# Shaping a minibinder against UPF0102 protein E7335_08260

The surface covered by the binder on UPF0102 protein E7335_08260, from Clostridia, comprised a loop near the N-terminus, the helix following it, and nearby strands with their adjoining loops. All structures and binding outcomes described here came from computation, not measurement.

Target sequence: MNEHYRILTGENVAEEYLVSRGAKVLERNFRTRVGEIDLIVEMNGCIAFVEVKRRSTPRFGRPADAVTPAKRRKIILCAKQYIAMHHITSTRLRFDVVELTPGSINHIPGAFDATGMA

Starting binder, 74 residues: MTDNEIINELLSKMSYEEKKELVKHADDIDKAFEILEKLAKKYGFDEAIKKNKEQIRVAFLIALLWLQDEFEKE

Predicted starting complex, target first:
């Protein structure tokens, strides 16, 4: 199969951004029964599980509020399934957010981690 | 000029119909960027885009997301 077209979505724009910064895409729209992960990439020796957020206004609150605790839990559980499926044992893991606002993109590496979520 | 400034300035010179043509190709972003490159040449931005093509493309795609929203509202 030869993929001719890519549709304009926030996820595809975030992917283009991350690839332009040296990321290698491992998975798109990884879904399990417990949740989904927008992008999984490898960059700087880490596997990053990326949540893409699209906002209509540049900034109204704190960057720490980009992903709710409930959403973080779903992403972490889904990432654990990815790790088990691909037998990942020694690679560094990271949870990132990419925030898109009018005329702007903000990559927040390590926006949250799994150690506090047990 | 930043990449975002280059894209915004180029878009500001375009007609409504030219912007509509870009949005029309939101289902094929490679084609949309190809059209942008032609319009950049028309408006004298081709050298600015060529210098930093990959990053300009990202800036364009961000701007196109919001331009698409404008046309979907009416």
């Amino acid at each position: 199969m030869n993929e001719h077209y890519r549709i304009l979505t926030g996820e595809n724009v975030a992917e283009e951004y991350l690839v332009s910064r040296g990321a290698k895409v491992l998975e798109r729209n990884f879904r399990t029964r417990v949740g989904e992960i927008d992008l999984i990439v490898e960059m700087n020796g880490c596997i990053a599980f990326v949540e893409v957020k699209r906002r209509s206004t540049p900034r109204f609150g704190r960057p720490a509020d980009a992903v709710t605790p409930a959403k973080r839990r779903k992403i972490i559980l889904c990432a654990k399934q990815y790790i088990a499926m691909h037998h990942i044992t020694s690679t560094r893991l990271r949870f990132d957010v990419v925030e898109l606002t009018p005329g702007s993109i903000n990559h927040i590496p390590g926006a949250f981690d799994a150690t506090g979520m047990a | 000029m930043t990449d975002n400034e280059i894209i915004n300035e180029l878009l500001s010179k375009m007609s409504y119909e030219e912007k509509k043509e870009l949005v029309k190709h939101a289902d094929d972003i490679d084609k949309a960027f190809e059209i942008l490159e032609k319009l950049a040449k028309k408006y004298g931005f081709d050298e600015a885009i060529k210098k930093n093509k990959e990053q300009i493309r990202v800036a364009f795609l961000i701007a196109l997301l919001w331009l698409q929203d404008e046309f979907e509202k009416e």

Initially, binder Ala26 and Ile29 formed backbone hydrogen bonds with the target loop at Leu8 and Arg6. The binder's fifth helix lay across target Val13, Glu16 and Tyr17 and reached Arg54 and the segment from Thr101 to Ile105. Each round altered the working design, the best obtained up to that point, and was compared with it.

## 1. Asn4Phe and Gln68Asn

Asn4Phe and Gln68Asn probably left the binder holding the target more tightly, by prediction. In the binder's first helix, Asn4 had hydrogen-bonded to the backbone of target Gly103, whereas phenylalanine rested against Gly103 and Ser104. Position 68 only grazed target Leu8, before and after. The ring may have suited the exposed backbone around glycine, although neither replacement was tested alone. Both entered the working design.

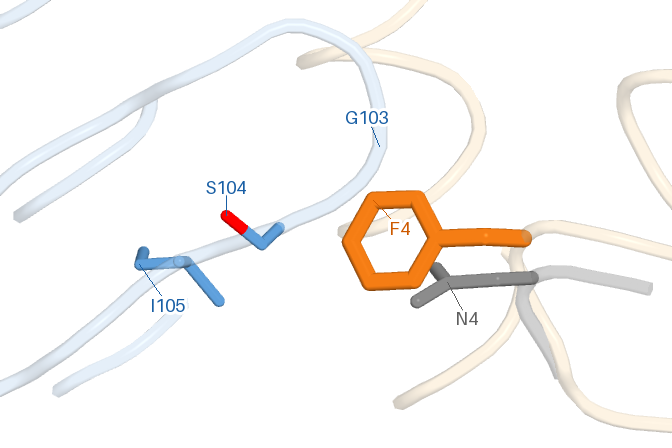
Asn4Phe beside target Gly103, Ser104 and Ile105, with the old side chain gray, the new one orange and target residues blue. Throughout, dashed lines are the polar contacts of just the one model drawn; the description keeps to bonds found in a majority of the models.

## 2. Ile62Glu and Leu65His

Bearing Ile62Glu and Leu65His, the binder was predicted to bind far less strongly. Glu62 gained a salt bridge to target Arg54, and His65 a hydrogen bond to it, but both fifth-helix positions lost target Val13. The binder shifted and its backbone bonds to the target loop disappeared. Polar contacts apparently compensated poorly for hydrophobic packing, and the pair was dropped.

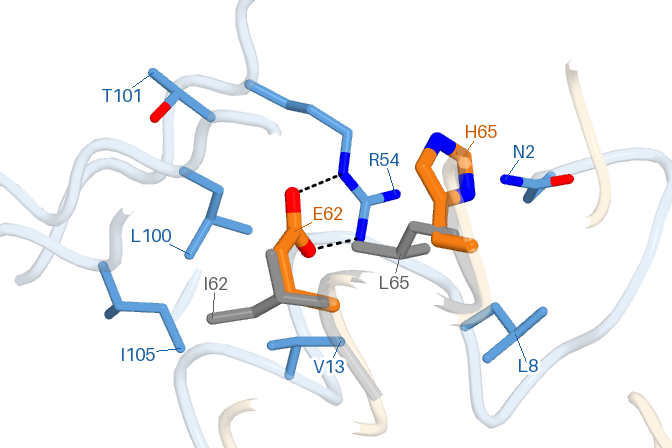
Ile62Glu and Leu65His with target Leu8, Val13, Arg54 and Ile105.

## 3. Asp27Ala and Asp30Arg

Asp27Ala with Asp30Arg tended to worsen modelled binding severely. Both positions, in a binder loop and the third helix respectively, remained marginal to the interface, but neighbouring Ala26 lost its backbone bond to target Leu8. Removing two negative charges and adding a positive one near target Arg6 may have been unfavourable. Neither was kept.

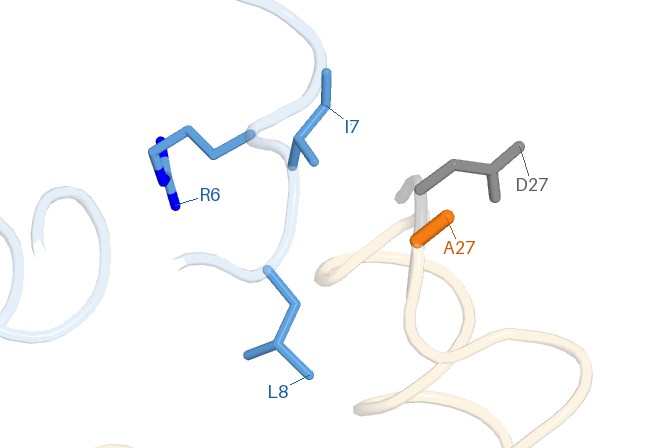
Asp27Ala near target Arg6, Ile7 and Leu8.

## 4. Phe4Leu and Glu54His

For Phe4Leu and Glu54His, the prediction was of greatly weakened binding. Leu4 retained target Gly103 but lost Ser104, while His54 settled against target Ser20, which glutamate had only brushed. Binder Ile62 and Leu65 both lost target Val13, suggesting a less well seated fifth helix. The working design stood.

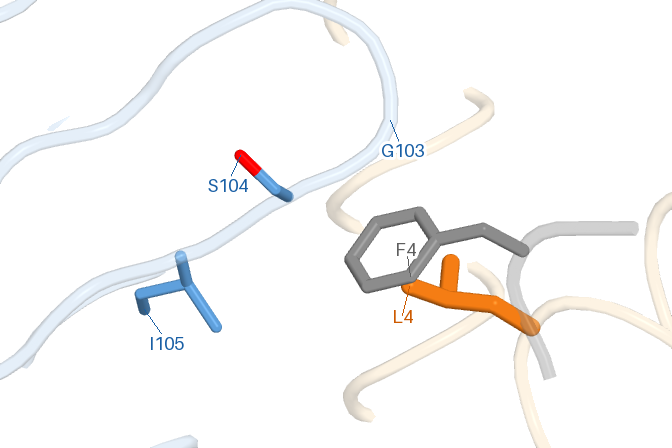
Phe4Leu beside target Gly103, Ser104 and Ile105.

## 5. Leu61Tyr and Ile62Met

Computed binding after Leu61Tyr and Ile62Met was much weaker. Tyr61 kept leucine's contacts with target Val13 and Glu16 but lost Leu8. Met62 reached target Leu100, which binder Trp66 ceased to touch. The larger or longer side chains may have fitted poorly at the centre of the interface, and both were discarded.

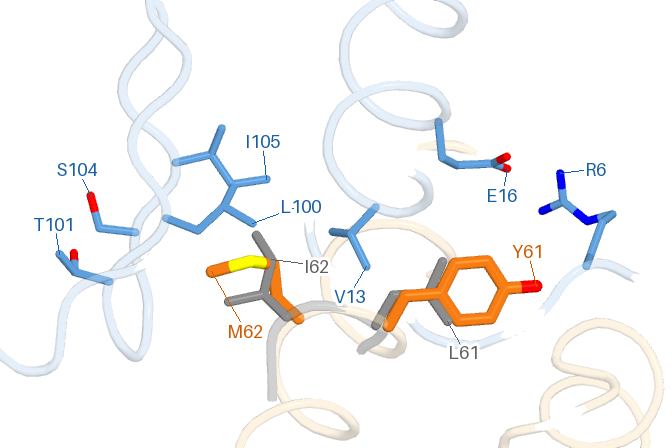
Leu61Tyr and Ile62Met with target Val13, Glu16, Leu100 and Ile105.

## 6. Phe4Ile and Leu61Phe

Phe4Ile and Leu61Phe probably left the binder far more loosely bound, according to the prediction. Ile4 lost target Ser104, as Leu4 had, and Phe61 lost target Leu8, as Tyr61 had. These recurrences suggested that a ring suited position 4 better than position 61, though the effects could not be separated. Neither was retained.

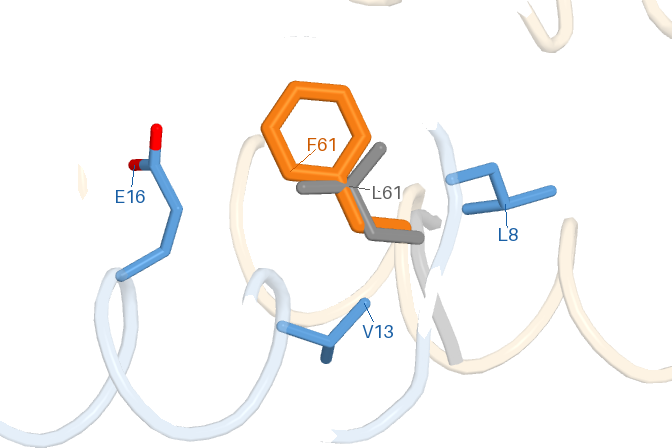
Leu61Phe against target Leu8, Val13 and Glu16.

## 7. Asp27Ala and Glu54Gly

With Asp27Ala and Glu54Gly, the binder was expected to bind less strongly. Ala27 still skimmed the target loop, and Gly54 gave up a faint contact with target Ser20. These small differences explained little, although glycine can destabilize a helix. The pair was set aside.

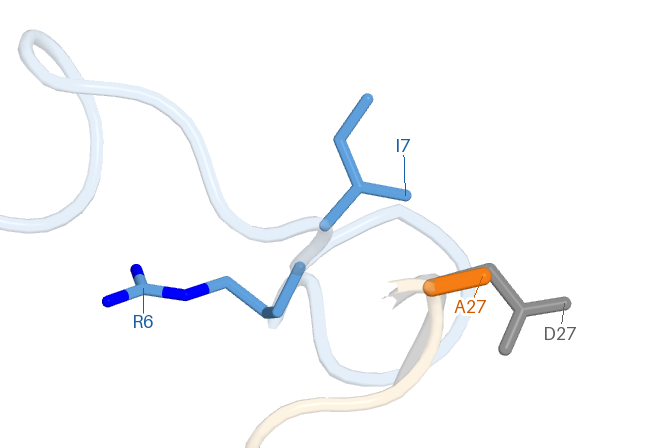
Asp27Ala near target Arg6 and Ile7.

## 8. Ala26Ser and Arg57Trp

Ala26Ser together with Arg57Trp tended to reduce predicted binding sharply. Ser26 lacked alanine's packing and backbone bond with target Leu8, and binder Ile29 lost its bond to target Arg6. Trp57 offered target Glu16 a neutral hydrogen bond in place of a salt bridge. Either the loosened loop or the lost charge pairing could have been responsible, and both replacements were rejected.

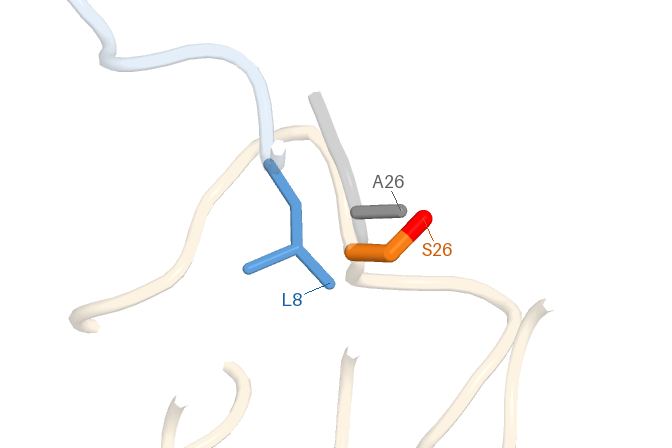
Ala26Ser beside target Leu8.

## 9. Arg57Leu and Leu61Lys

The computed verdict on Arg57Leu and Leu61Lys was a large loss of binding. The binder could not be placed reliably, so new contacts were unknown. The pair removed the charge facing target Glu16 and introduced one where leucine had met target Leu8 and Val13, plausibly a mismatch at both sites. It was not carried forward.

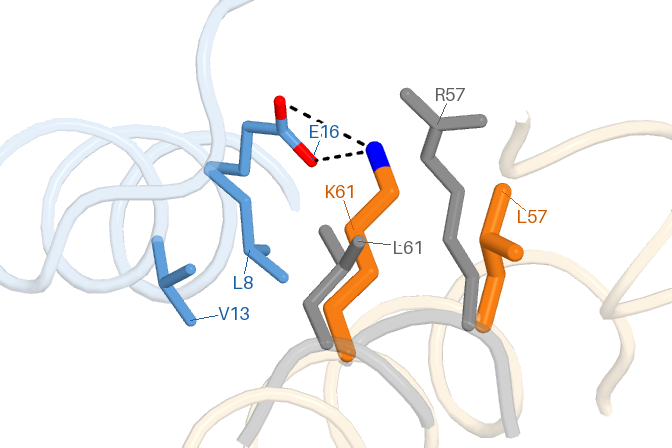
Arg57Leu and Leu61Lys with target Leu8, Val13 and Glu16.

## 10. Phe4Tyr and Leu61Pro

Predicted binding after Phe4Tyr and Leu61Pro was far weaker, and no dependable arrangement emerged. Tyrosine merely added a hydroxyl to the ring that had faced target Gly103. Proline, which interrupts helical hydrogen bonding, seemed the likelier culprit within the fifth helix. Both were abandoned.

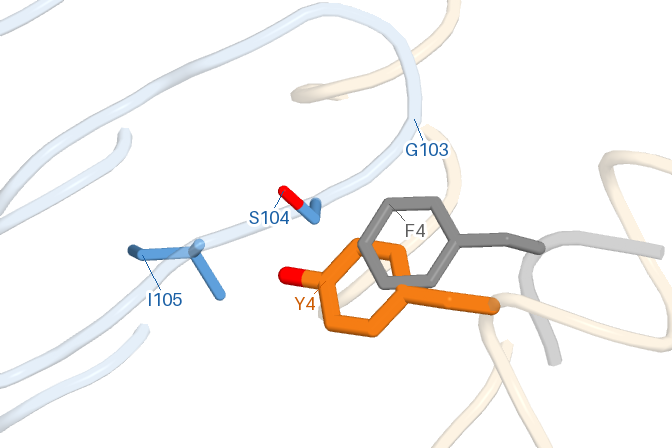
Phe4Tyr with target Gly103, Ser104 and Ile105.

## 11. Glu54Asp and Leu61Ala

Glu54Asp and Leu61Ala probably left a much looser complex, as modelled. Asp54 made no lasting target contact, and Ala61 retained Val13 but lost target Leu8 and Glu16. Binder Ile29 also came away from the target loop. Alongside the earlier variants, this suggested that position 61 needed leucine's particular size and shape. The working design was unchanged.

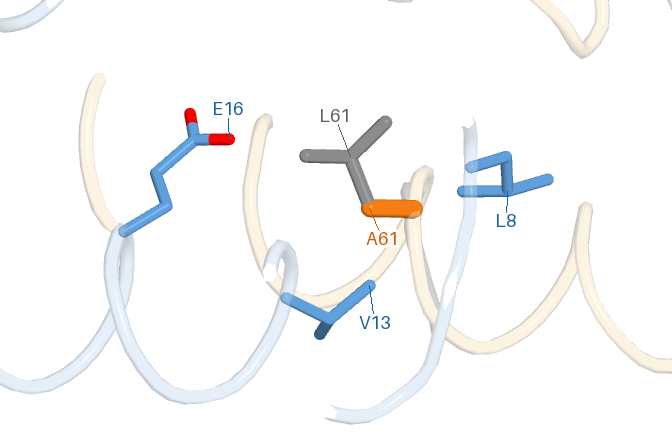
Leu61Ala near target Leu8, Val13 and Glu16.

## 12. Asp30Glu and Leu64Met

Carrying Asp30Glu and Leu64Met, the binder was predicted to bind much less strongly. Position 30 exchanged a glancing contact with target His4 for one with Glu3, and Met64 lay against target Leu8 as leucine had. The contacts did not account for so large a loss. Neither was adopted.

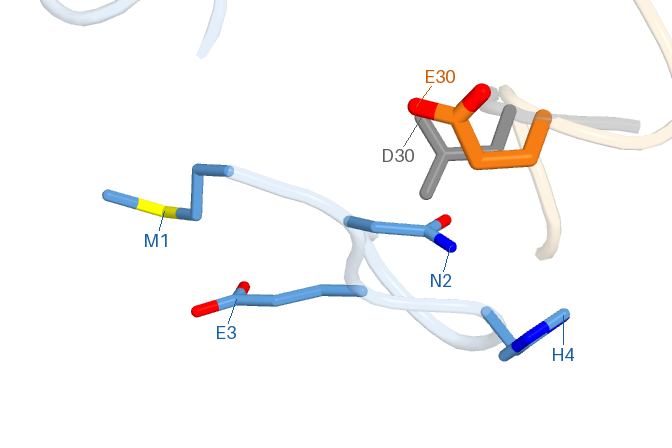
Asp30Glu near target Met1, Asn2, Glu3 and His4.

## 13. Asp30Asn and Asp69Asn

Asp30Asn with Asp69Asn tended to worsen computed binding greatly. Position 30 remained peripheral, but neutral Asn69 could not maintain aspartate's salt bridge to target Arg54, and binder Leu65 lost target Gly10. The missing bridge offered the more direct explanation, though it was not isolated. Both aspartates stayed.

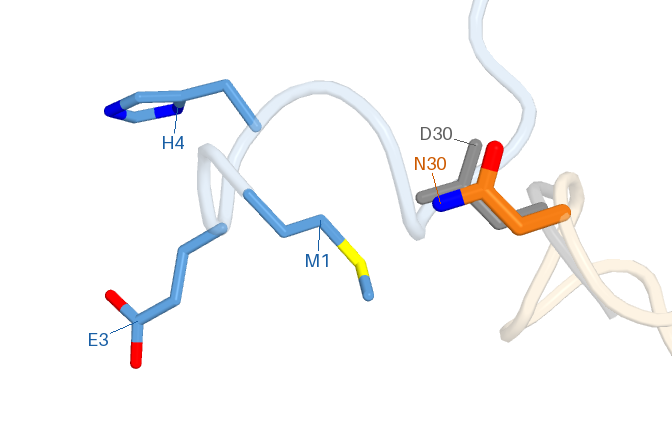
Asp30Asn near target Met1, Glu3 and His4.

## 14. Leu65Phe and Trp66Glu

For Leu65Phe and Trp66Glu, binding was predicted to fall steeply, and the binder's position became uncertain. Leu65 had nestled among target Leu8, Thr9, Gly10, Val13 and Arg54, while Trp66 had covered Leu100 to Pro102. Phenylalanine may have crowded the first site, and glutamate could hardly replace a broad ring at the second. The pair was dropped.

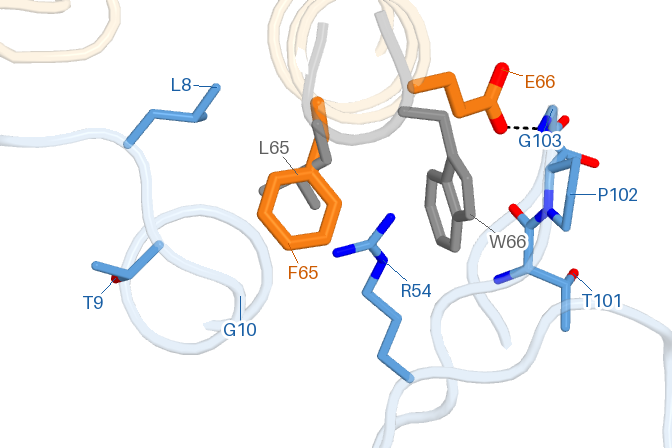
Leu65Phe and Trp66Glu with target Leu8, Gly10, Arg54, Thr101 and Pro102.

## 15. Leu61Tyr and Leu65Val

Expected binding after Leu61Tyr and Leu65Val was much weaker, again without a trustworthy model of the complex. Both leucines had contacted target Leu8 and Val13. A larger residue at one position and a shorter one at the other presumably spoiled that shared fit, so the leucines remained.

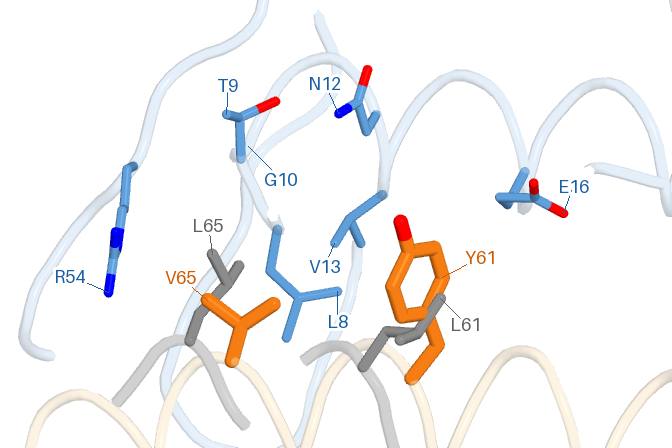
Leu61Tyr and Leu65Val with target Leu8, Val13, Glu16 and Arg54.

## 16. Asp28Leu and Asp30Asn

Asp28Leu and Asp30Asn probably left the binder far less tightly attached, by computation. Whereas the aspartates had only skirted the target, Leu28 in the binder loop leaned on Tyr5 and Asn30 on His4. However, binder Ala26 and Ile29 lost their backbone bonds, which apparently mattered more than the added packing. Neither replacement was kept.

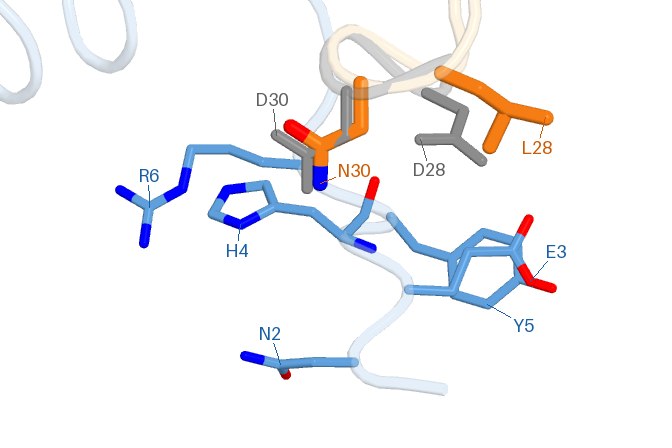
Asp28Leu and Asp30Asn beside target His4, Tyr5 and Arg6.

## 17. Val58Ile and Ile62Val

Bearing Val58Ile and Ile62Val, the binder was predicted to bind more strongly. Ile58 kept target Tyr17 but lost Glu16, and Val62 only brushed Val13 and Ile105, which isoleucine had pressed against. Binder Phe4 gained target Ile105, and Asp30 formed a salt bridge with target Arg6. Moving bulk one turn along the helix may have let the binder settle more favourably. Both joined the working design.

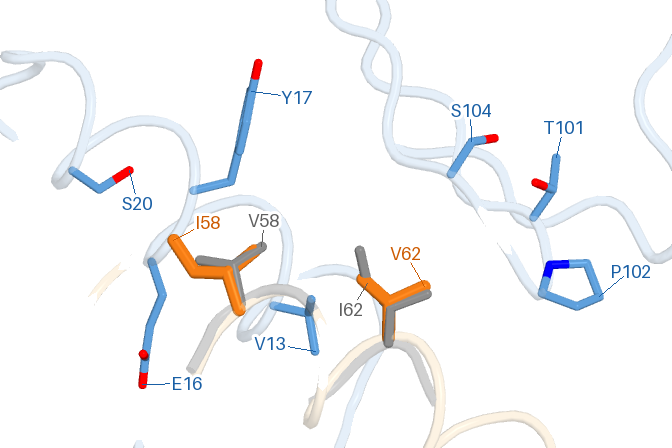
Val58Ile and Ile62Val with target Val13, Glu16, Tyr17 and Ser104.

## 18. Ala26Ser and Ile29Arg

Ala26Ser with Ile29Arg tended to worsen predicted binding. Ser26 again lost the backbone bond to target Leu8. Arg29 hydrogen-bonded to target Asn12 and the Arg6 backbone and formed a salt bridge with Glu16, but it surrendered isoleucine's packing and brought positive charge close to Arg6. Binder Asp30 also lost its salt bridge. The costs seemingly outweighed the gains, and the pair was discarded.

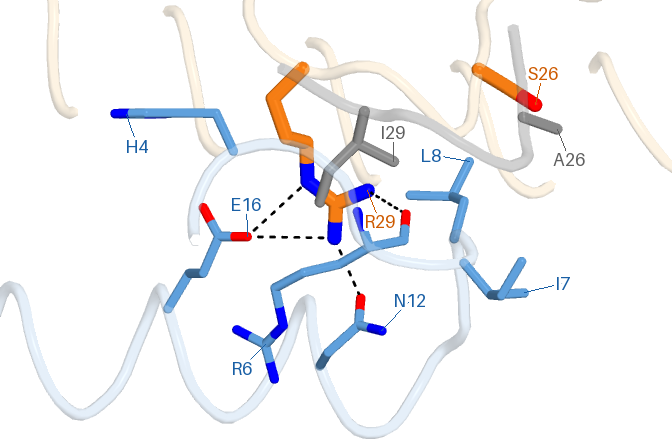
Ala26Ser and Ile29Arg with target Arg6, Leu8, Asn12 and Glu16.

## 19. Glu54Ile and Glu74Gln

For Glu54Ile and Glu74Gln, the prediction was of improved binding. Ile54 touched target Ser20 more lightly than glutamate had, and terminal position 74 made no persistent target contact in either form. Binder Ile58 gained target Ile105, which may have helped, but the altered residues' own contacts did not explain the improvement. Both were retained.

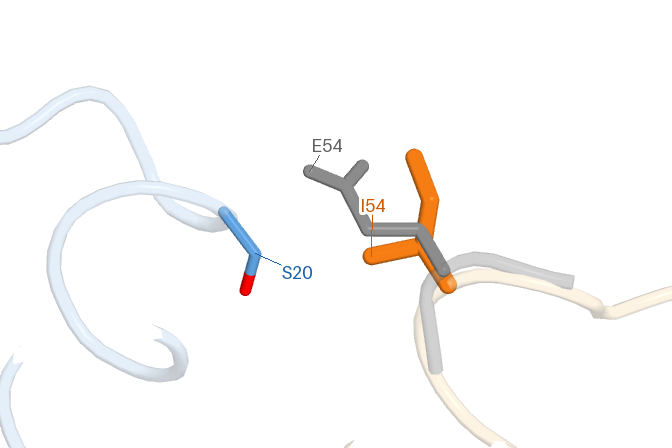
Glu54Ile beside target Ser20.

## The final design and the target's preferences

The best design combined Asn4Phe, Glu54Ile, Val58Ile, Ile62Val, Gln68Asn and Glu74Gln. It was predicted to bind far better than the starting binder, and its interface was modelled with confidence.

Final binder: MTDFEIINELLSKMSYEEKKELVKHADDIDKAFEILEKLAKKYGFDEAIKKNKIQIRIAFLVALLWLNDEFEKQ

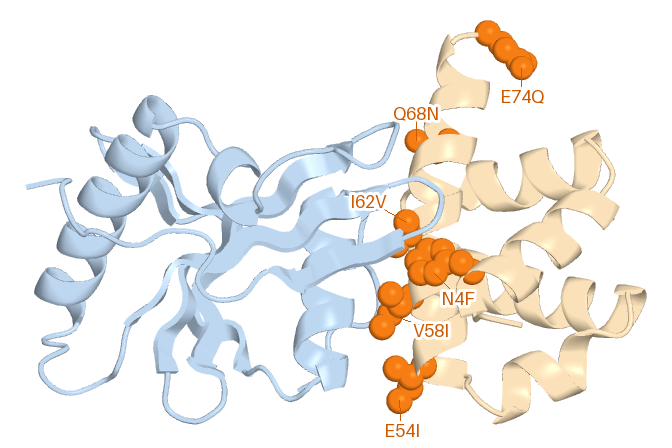
The whole final complex, with the target pale blue, the binder pale orange and side chains differing from the start shown as orange spheres.

Because replacements came in pairs, preferences at single positions remained inferences. The predictions favoured a hydrophobic face on the binder's fifth helix: Ile58 against target Tyr17 and Ile105, Leu61 against Val13, Leu64 against Leu8, Leu65 between Leu8, Val13 and Arg54, and Trp66 over Leu100 to Pro102. A small aliphatic residue sufficed at binder position 62, and Asn68 rested against target Leu8. Flanking this face, the favoured charges were a positive Arg57 opposite target Glu16 and a negative Asp69 opposite target Arg54.

Beyond that helix, the predictions favoured the ring of binder Phe4 over target Gly103 to Ile105, together with nonpolar Ala26 and Ile29 and their backbone bonds to the target loop. They argued against replacing Leu61 or Leu65 with larger, smaller or polar residues, removing the flanking salt bridges, altering the binder's aspartates at 27, 28 and 30, or adding polar contacts at the expense of close hydrophobic fit.